Interviewer: The target is an ANTAR domain-containing protein from Mycobacteriaceae, possibly one domain of it: MTGMIDEGMEVAIPDLHLAQDKARLGDLDDAVASAWTAMHDSLSSGRCFWTGIATSVLVEALMQRGSEQDLDEAQTAIDRLASAPTEPGFVLNAITVLRLRTLLA

The starting minibinder is: SNHLSKADIEDFLFFLAYTGKKGIKLSPAVKELVADFVEVVKKSPENQKMAEKIIKEKGISKKDVEKVIKSL

Co-folded model of the target and the binder:
């Protein structure tokens, strides 16, 4: 992200937005695919905010689709977030993990 | 502790500004995560100072950010 708030930062955010909209419209295969792409990119970035957001969007889409495999995959995504390295004292991903585990239960 | 790096706050602010500018409807889980971030920034004067600095340095629309925060 090098300068312009409107142009330079939107690459990851449009994918997260698209996934949320697709899930809202019931296009669950597209929603899961978009969320998975966003999560994969966020993990490679190492940026804790993006990993938390992307995991939340993916878990919601998987839960809406709701097959046994989807619920297993949602659990795997939450466990991956729980294991992601963070700076000391960064607690927001842990809170997100607890929230998502509660949703999935 | 409620530590946020400069990068975390910057990503958060860009996400909020984009969301507000485009009028994006956030899902329930994303809303709650965003609300948690808002609280961590609000509770810490250091995080608030960094947020104001980033808004100024990066030209982030305070209006668009506030629009999202009000919708939570």
């Amino acid at each position: 992200m090098t300068g312009m708030i409107d142009e330079g930062m939107e690459v990851a955010i449009p994918d997260l937005h698209l996934a949320q909209d697709k899930a809202r419209l019931g296009d669950l295969d597209d929603a899961v695919a978009s969320a998975w792409t966003a999560m994969h990119d966020s993990l490679s970035s190492g940026r804790c905010f993006w990993t938390g957001i992307a995991t939340s969007v993916l878990v919601e889409a998987l839960m809406q689709r709701g097959s046994e495999q989807d619920l297993d995959e949602a659990q795997t995504a939450i466990d991956r977030l729980a294991s992601a390295p963070t700076e000391p004292g960064f607690v927001l991903n842990a809170i997100t993990v607890l929230r998502l585990r509660t949703l999935l239960a | 502790s409620n530590h946020l790096s400069k990068a975390d706050i910057e990503d958060f602010l860009f996400f909020l500004a984009y969301t507000g500018k485009k009028g994006i409807k956030l899902s329930p889980a994303v809303k709650e995560l965003v609300a948690d971030f808002v609280e961590v920034v609000k509770k810490s004067p250091e995080n608030q100072k960094m947020a104001e600095k980033i808004i100024k340095e990066k030209g982030i629309s305070k209006k668009d950010v506030e629009k999202v925060i009000k919708s939570l």

Designer: Every structure and binding effect discussed here is predicted by computation rather than measured.

Interviewer: The binder's Asp11, in helix 1, forms a salt bridge with target Arg47, hydrogen-bonds to Trp50 and rests against Phe49 and Trp50. How would you classify Asp11Glu?

Designer: As affinity-reducing, by prediction, so the start remains the running best. Glu11 keeps the salt bridge but loses the Trp50 hydrogen bond and the Phe49 contact. Its extra methylene probably makes it too long to satisfy all three partners.

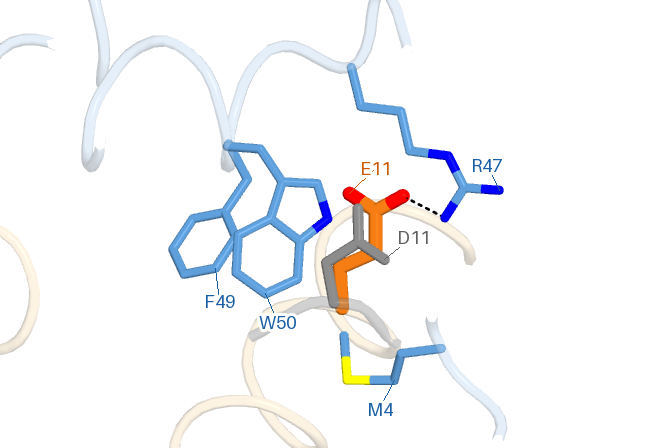
Asp11Glu beside target Arg47, Phe49 and Trp50, with the old side chain gray, the new one orange and target residues blue. The close-ups each come from a single predicted structure, whose polar contacts are dashed; only those that persist from model to model count as bonds in the text.

Interviewer: In binder helix 2, Glu32 lies against target Arg99 in a salt bridge. What consequence does Glu32Gly have?

Designer: Essentially none for predicted binding, and it isn't kept. Gly32 hydrogen-bonds to Arg99 through its backbone, while binder Thr19 and Leu33 gain contacts with target His17 and Phe49. This salt bridge appears dispensable.

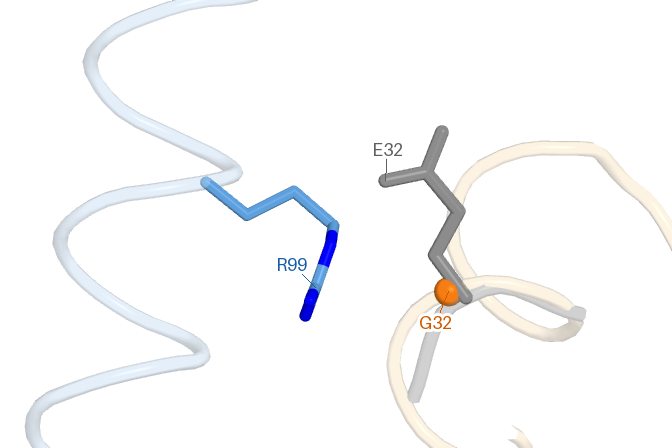
Glu32Gly beside target Arg99.

Interviewer: Binder Phe14, in helix 1, touches target Met1, Ile5 and Met9, while Lys63, in helix 4, has no lasting contact. How does Phe14Leu/Lys63Glu alter recognition?

Designer: Predicted recognition improves, and this mutant becomes the running best. Leu14 only grazes target Ile13, Glu63 stays clear of the target, and binder Thr19 meets target His17. The contacts don't explain the gain, and neither substitution can be credited alone.

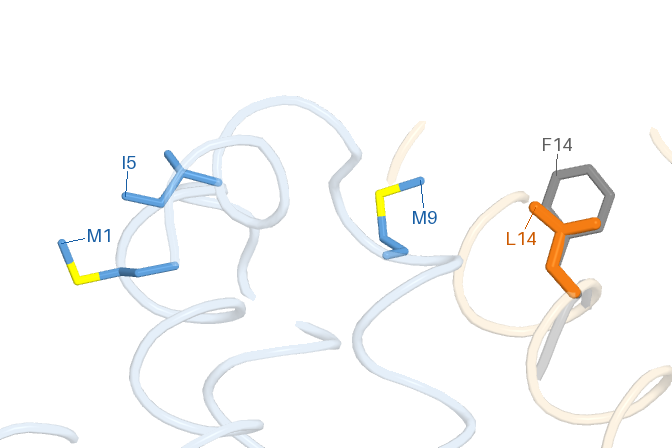
Phe14Leu near target Met1, Ile5 and Met9.

Interviewer: Binder Phe15, in helix 1, nestles among target Ile13, His17, Phe49, Trp50 and Ile53. Leu33, in helix 2, covers target Phe49, Gly52 and Ile53. Should Phe15Thr/Leu33Arg be avoided?

Designer: Yes, predicted binding drops sharply, so it is discarded. The mutant has no reliable placement on the target. Removing a large ring and putting a charge against a nonpolar surface could each be responsible.

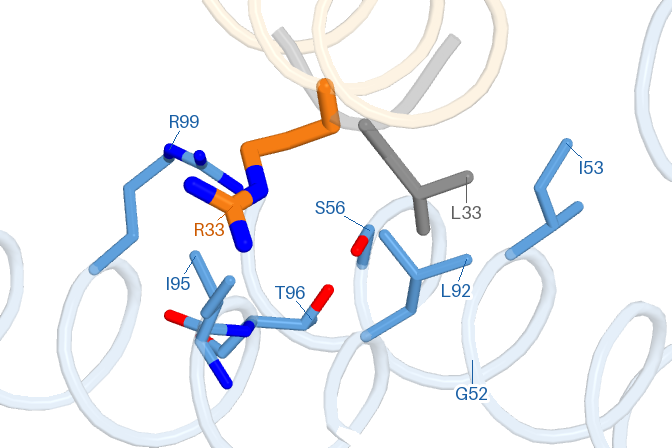
Leu33Arg laid onto the earlier design's pose, near target Gly52, Ile53 and Thr96.

Interviewer: Take binder Leu33 again, over target Phe49, Gly52 and Ile53. If the running best acquires Leu33Phe, which way would binding move?

Designer: Upward, the model says, and it is carried forward. Phe33 keeps those neighbours and reaches Thr96, while binder His3 gains contacts with target Glu87 and Gly89. Glycine has no side chain, so Gly52 probably leaves a shallow hollow that suits a nonpolar ring.

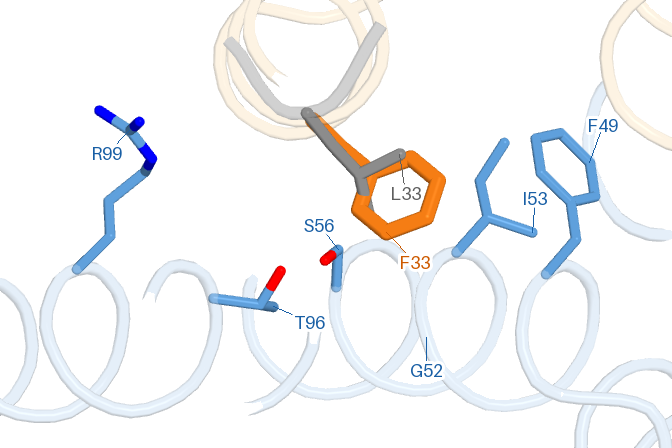
Leu33Phe with target Phe49, Gly52, Ile53 and Thr96.

Interviewer: Early in helix 2, binder Ala29 touches target Ser56 and Glu60, with a backbone hydrogen bond to Glu60. How do you rate Ala29Ser for affinity?

Designer: Null in the prediction, so alanine stays. Ser29 adds a side-chain hydrogen bond to Glu60 but loses Ser56. The new bond may merely replace bonds to water.

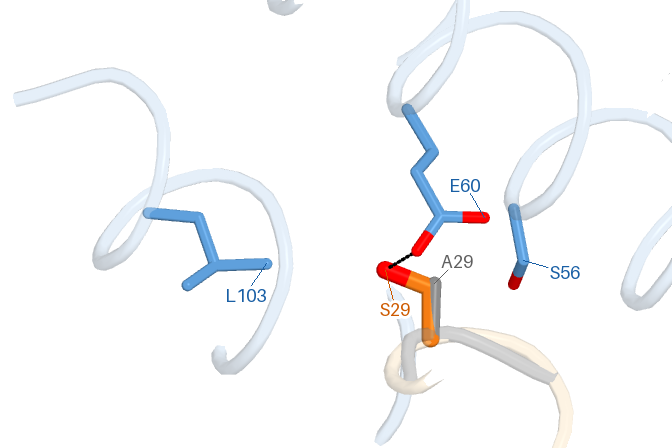
Ala29Ser beside target Ser56 and Glu60.

Interviewer: Back to binder Phe15, amid target Ile13, His17, Phe49, Trp50 and Ile53. How would you classify Phe15Thr alone?

Designer: Strongly affinity-reducing, as computed, and it is dropped. Again no dependable bound arrangement emerges, so this substitution is enough by itself. Small, polar threonine presumably cannot fill the largely hydrophobic pocket that anchors the binder.

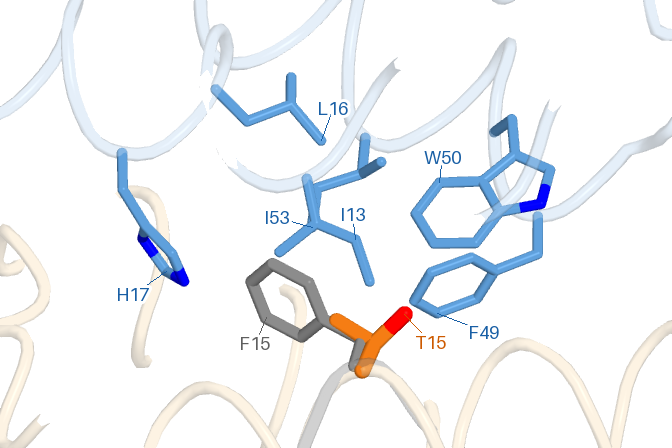
Phe15Thr laid onto the earlier design's pose, among target Ile13, His17, Phe49, Trp50 and Ile53.

Interviewer: Binder Phe12, in helix 1, leans on target Phe49. What does Phe12Ile do to binding?

Designer: Modelled binding becomes weaker, so Phe12 stays. Ile12 still touches Phe49, but elsewhere binder His3 and Ala29 lose packing against target Glu87 and Ser56, and the Glu32 salt bridge goes. Branching close to the backbone may fit poorly here and shift the helix.

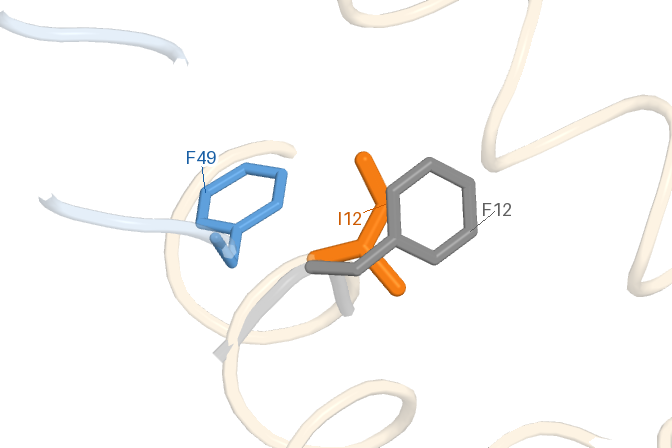
Phe12Ile against target Phe49.

Interviewer: Binder Tyr18, in helix 1, contacts target Ile13 and His17, and Phe33 covers target Phe49, Gly52, Ile53 and Thr96. How does Tyr18Met/Phe33Gln affect recognition?

Designer: It worsens greatly in the prediction, and neither is kept. Met18 retains both neighbours. Gln33 hydrogen-bonds to Ser56 and the Gly52 backbone but leaves Phe49, and binder Phe15 loses target Ile13. I suspect those polar bonds poorly replace hydrophobic packing, though the paired substitutions prevent a firm attribution.

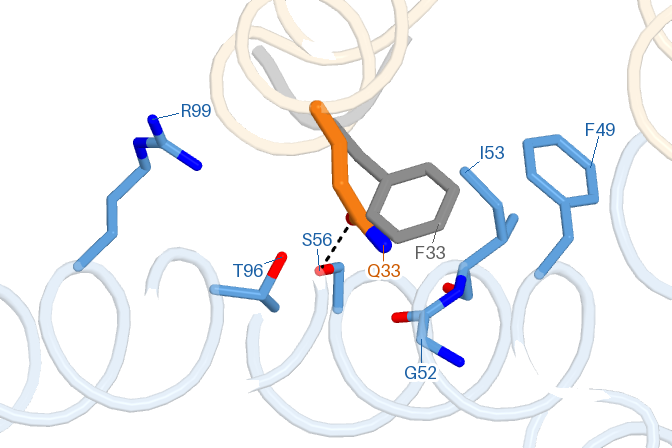
Phe33Gln with target Phe49, Gly52, Ile53 and Ser56.

Interviewer: Binder Asp11 still pairs with target Arg47, touches Phe49 and hydrogen-bonds to Trp50. Should Asp11Gln be avoided?

Designer: Yes, expected binding falls steeply, and aspartate stays. Gln11 keeps Phe49 and the Trp50 bond and adds Met9, but the salt bridge disappears. Since glutamate also fell short, both charge and length probably matter.

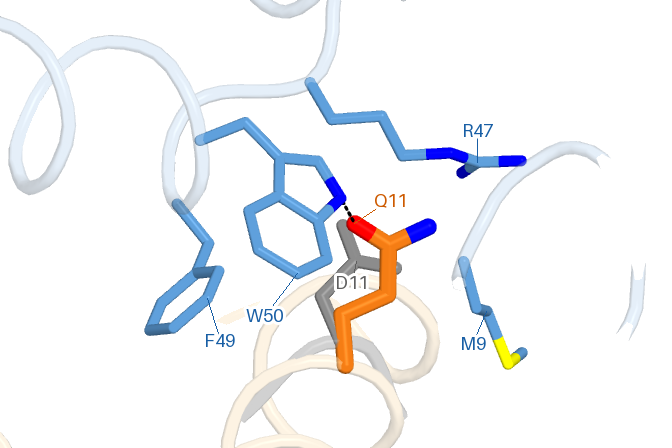
Asp11Gln among target Met9, Arg47, Phe49 and Trp50.

Interviewer: Binder Ile24, in a loop, touches target His17, and Phe33 sits on target Phe49, Gly52, Ile53 and Thr96. Where would binding go with Ile24Thr/Phe33Val?

Designer: Probably nowhere; the prediction is about flat and the running best stands. Thr24 keeps His17, while Val33 holds only Ile53 and Thr96. Binder Tyr18 and Lys25 gain contacts with target Pro14 and Arg24, which may compensate. Nonpolar character could matter more than size at position 33, although valine isn't tested alone.

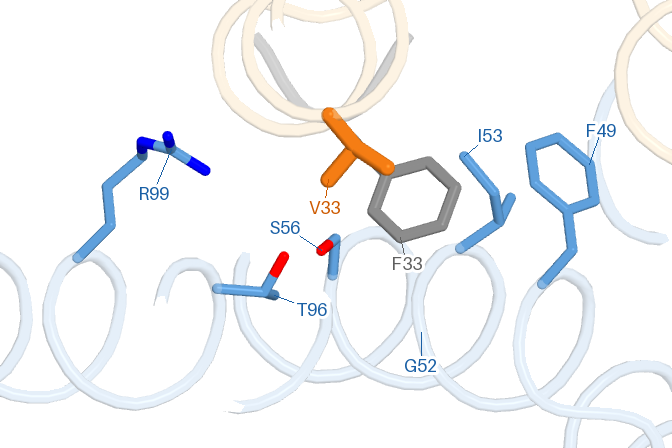
Phe33Val near target Phe49, Gly52, Ile53 and Thr96.

Interviewer: Binder Pro28, at the start of helix 2, just brushes target Glu60. Is Pro28Leu positive, negative or null for affinity?

Designer: Null, as modelled, so proline remains. Leu28 is equally marginal to Glu60, and its added bulk apparently finds nothing to bury.

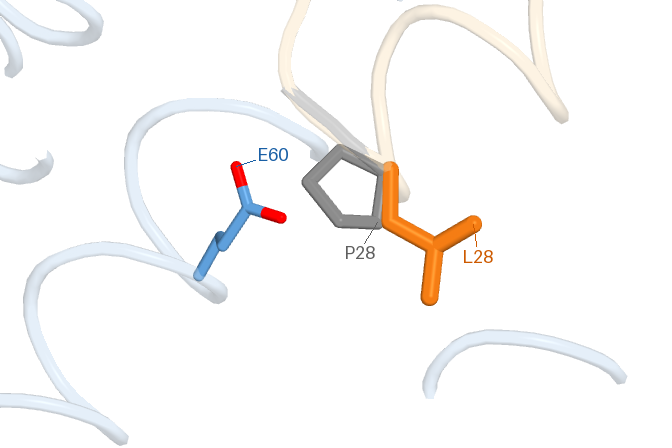
Pro28Leu near target Glu60.

Interviewer: Binder Tyr18 rests on target Ile13 and His17. How would you classify Tyr18Glu?

Designer: Neutral by prediction, and it isn't adopted. Glu18 touches the same pair. Binder Phe15 gains target Leu16, while a few contacts elsewhere fade. The ring seems unnecessary here, which points further toward Gln33 as the trouble in Tyr18Met/Phe33Gln, without proving it.

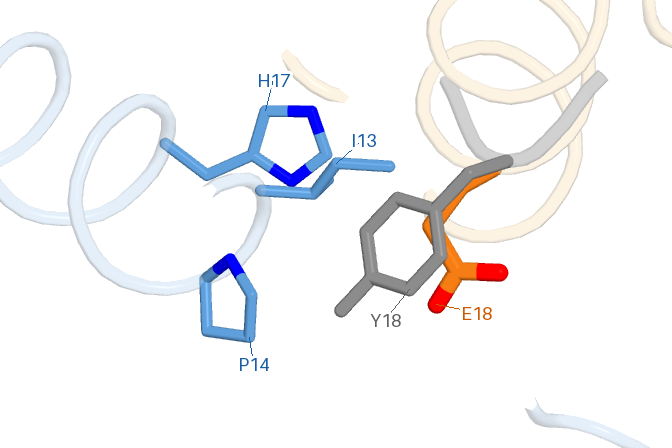
Tyr18Glu beside target Ile13, Pro14 and His17.

Interviewer: Binder Ser5, in the opening loop, hardly reaches target Glu87, while Asp11 engages target Arg47, Phe49 and Trp50. What follows from Ser5Glu/Asp11Asn?

Designer: Predicted binding is about unchanged, so neither is carried forward. Glu5 sits near the like-charged Glu87, and binder His3 loses its hydrogen bonds. Asn11 still touches Phe49 and Trp50, without the salt bridge or hydrogen bond. However, binder Asp8 now pairs with Arg47 and bonds to the target's Cys48 backbone. That takeover may explain why this mutant tolerates losing the charge when Asp11Gln doesn't.

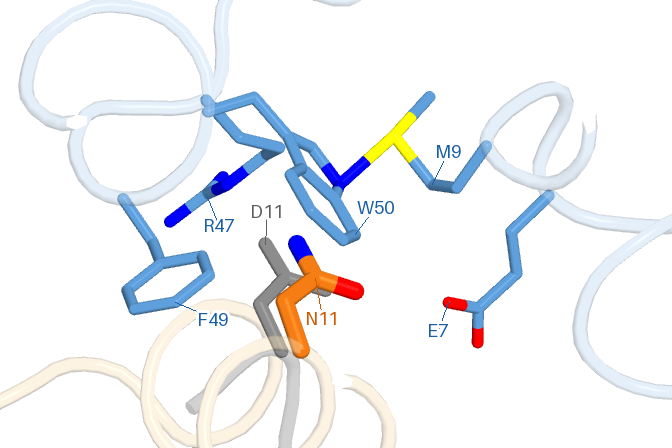
Asp11Asn with target Arg47, Phe49 and Trp50.

Interviewer: Binder Phe37, in helix 2, lies against target Phe49 and Leu92. How does Phe37Tyr change recognition?

Designer: Computed recognition improves, making this the running best. Tyr37 keeps both neighbours, and binder Asp36 loses its contact with target Ile95. The ring presumably preserves the packing, but no new hydrogen bond to the target appears, so the contacts leave the gain unexplained.

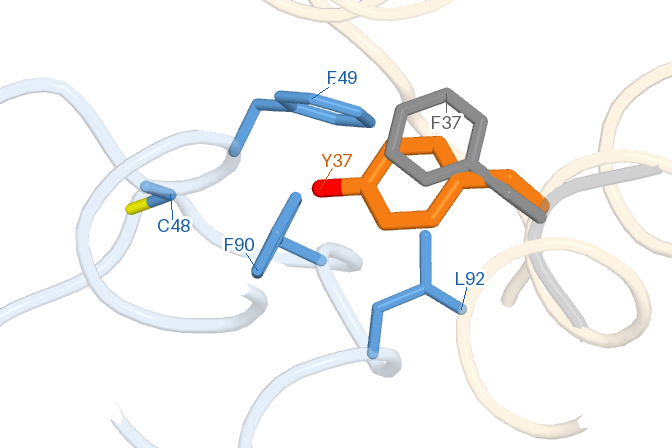
Phe37Tyr with target Cys48, Phe49, Phe90 and Leu92.

Interviewer: Binder Glu10, in helix 1, only skims target Arg47. Should Glu10Met be avoided?

Designer: Not necessarily; it's predicted to be neutral, though it isn't kept. Met10 reaches target Ile5, a contact probably too peripheral to add much.

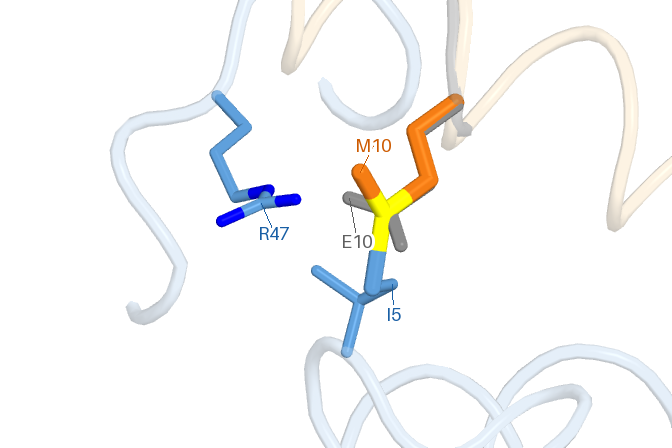
Glu10Met near target Ile5 and Arg47.

Interviewer: Binder Tyr37 touches target Phe49 and Leu92, while Glu57, in helix 3, makes no consistent contact. Which way would Tyr37Glu/Glu57Gln move binding?

Designer: Downward, by prediction, so both are dropped. Glu37 touches the same pair, Gln57 stays off the interface, and binder His3 loses its hold on target Gly89. A carboxylate between hydrophobic side chains is the likelier cost, though a contribution from Gln57 can't be excluded.

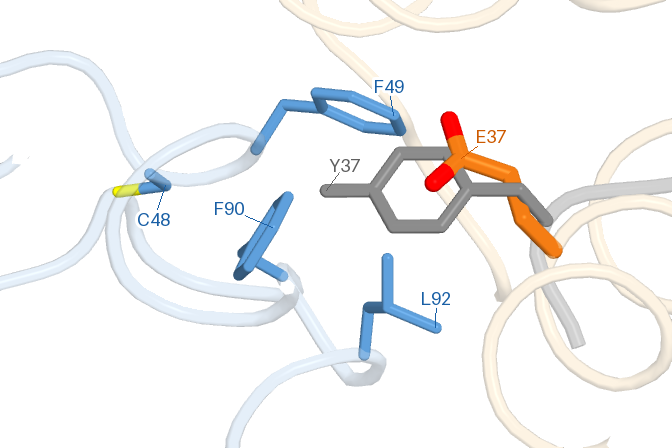
Tyr37Glu beside target Phe49 and Leu92.

Interviewer: Binder Phe12 still leans on target Phe49. How do you rate Phe12Met for affinity?

Designer: Null, according to the model, so phenylalanine stays. Met12 maintains the contact. Flexible, unbranched methionine may adapt where isoleucine cannot, suggesting that shape matters more here than aromaticity.

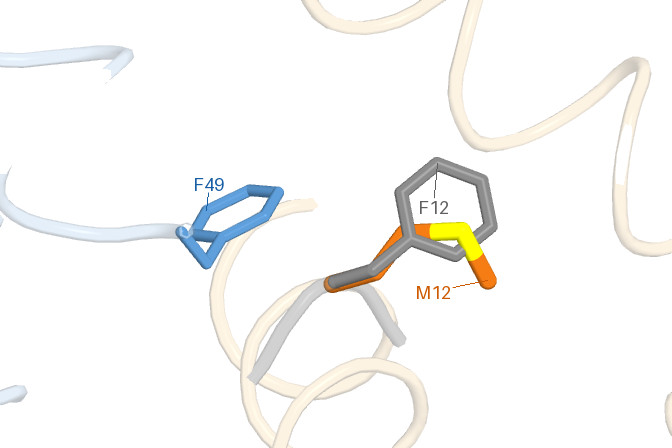
Phe12Met against target Phe49.

Interviewer: Which design is best overall?

Designer: The one carrying Phe14Leu/Leu33Phe/Phe37Tyr/Lys63Glu. It is predicted to bind far better than the start, with a confidently modelled interface.

Its sequence is: SNHLSKADIEDFLLFLAYTGKKGIKLSPAVKEFVADYVEVVKKSPENQKMAEKIIKEKGISKEDVEKVIKSL

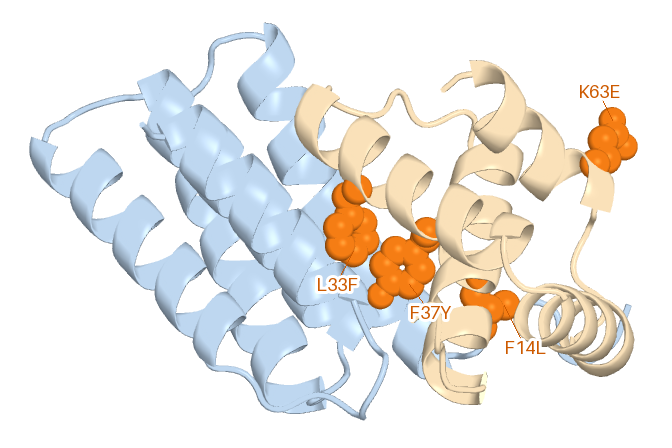
The whole final complex, with the target pale blue, the binder pale orange and side chains that differ from the start as orange spheres.

Interviewer: What does this target want from a binder?

Designer: The predictions favor hydrophobic cover around target Phe49, Trp50 and Ile53. On the binder, that means phenylalanine at 15, a nonpolar residue such as phenylalanine at 33, an aromatic at 37, preferably tyrosine, and phenylalanine or methionine at 12. They also favor a short acidic side chain at 11, where aspartate serves both target Arg47 and Trp50.

In the final model, binder His3 hydrogen-bonds to target Glu87 and Gly89, Ser27 to target Gln20 and Glu60, and Asp36 pairs with target Arg99, though none of the three is tested by substitution. Binder positions 10, 18, 28, 29 and 32 tolerate the replacements tried, without predicted gain.

The predictions argue against threonine at 15, isoleucine at 12 and longer side chains at 11. Less certainly, since those substitutions come in pairs, they disfavor polar or charged residues at 33 and an acid at 37.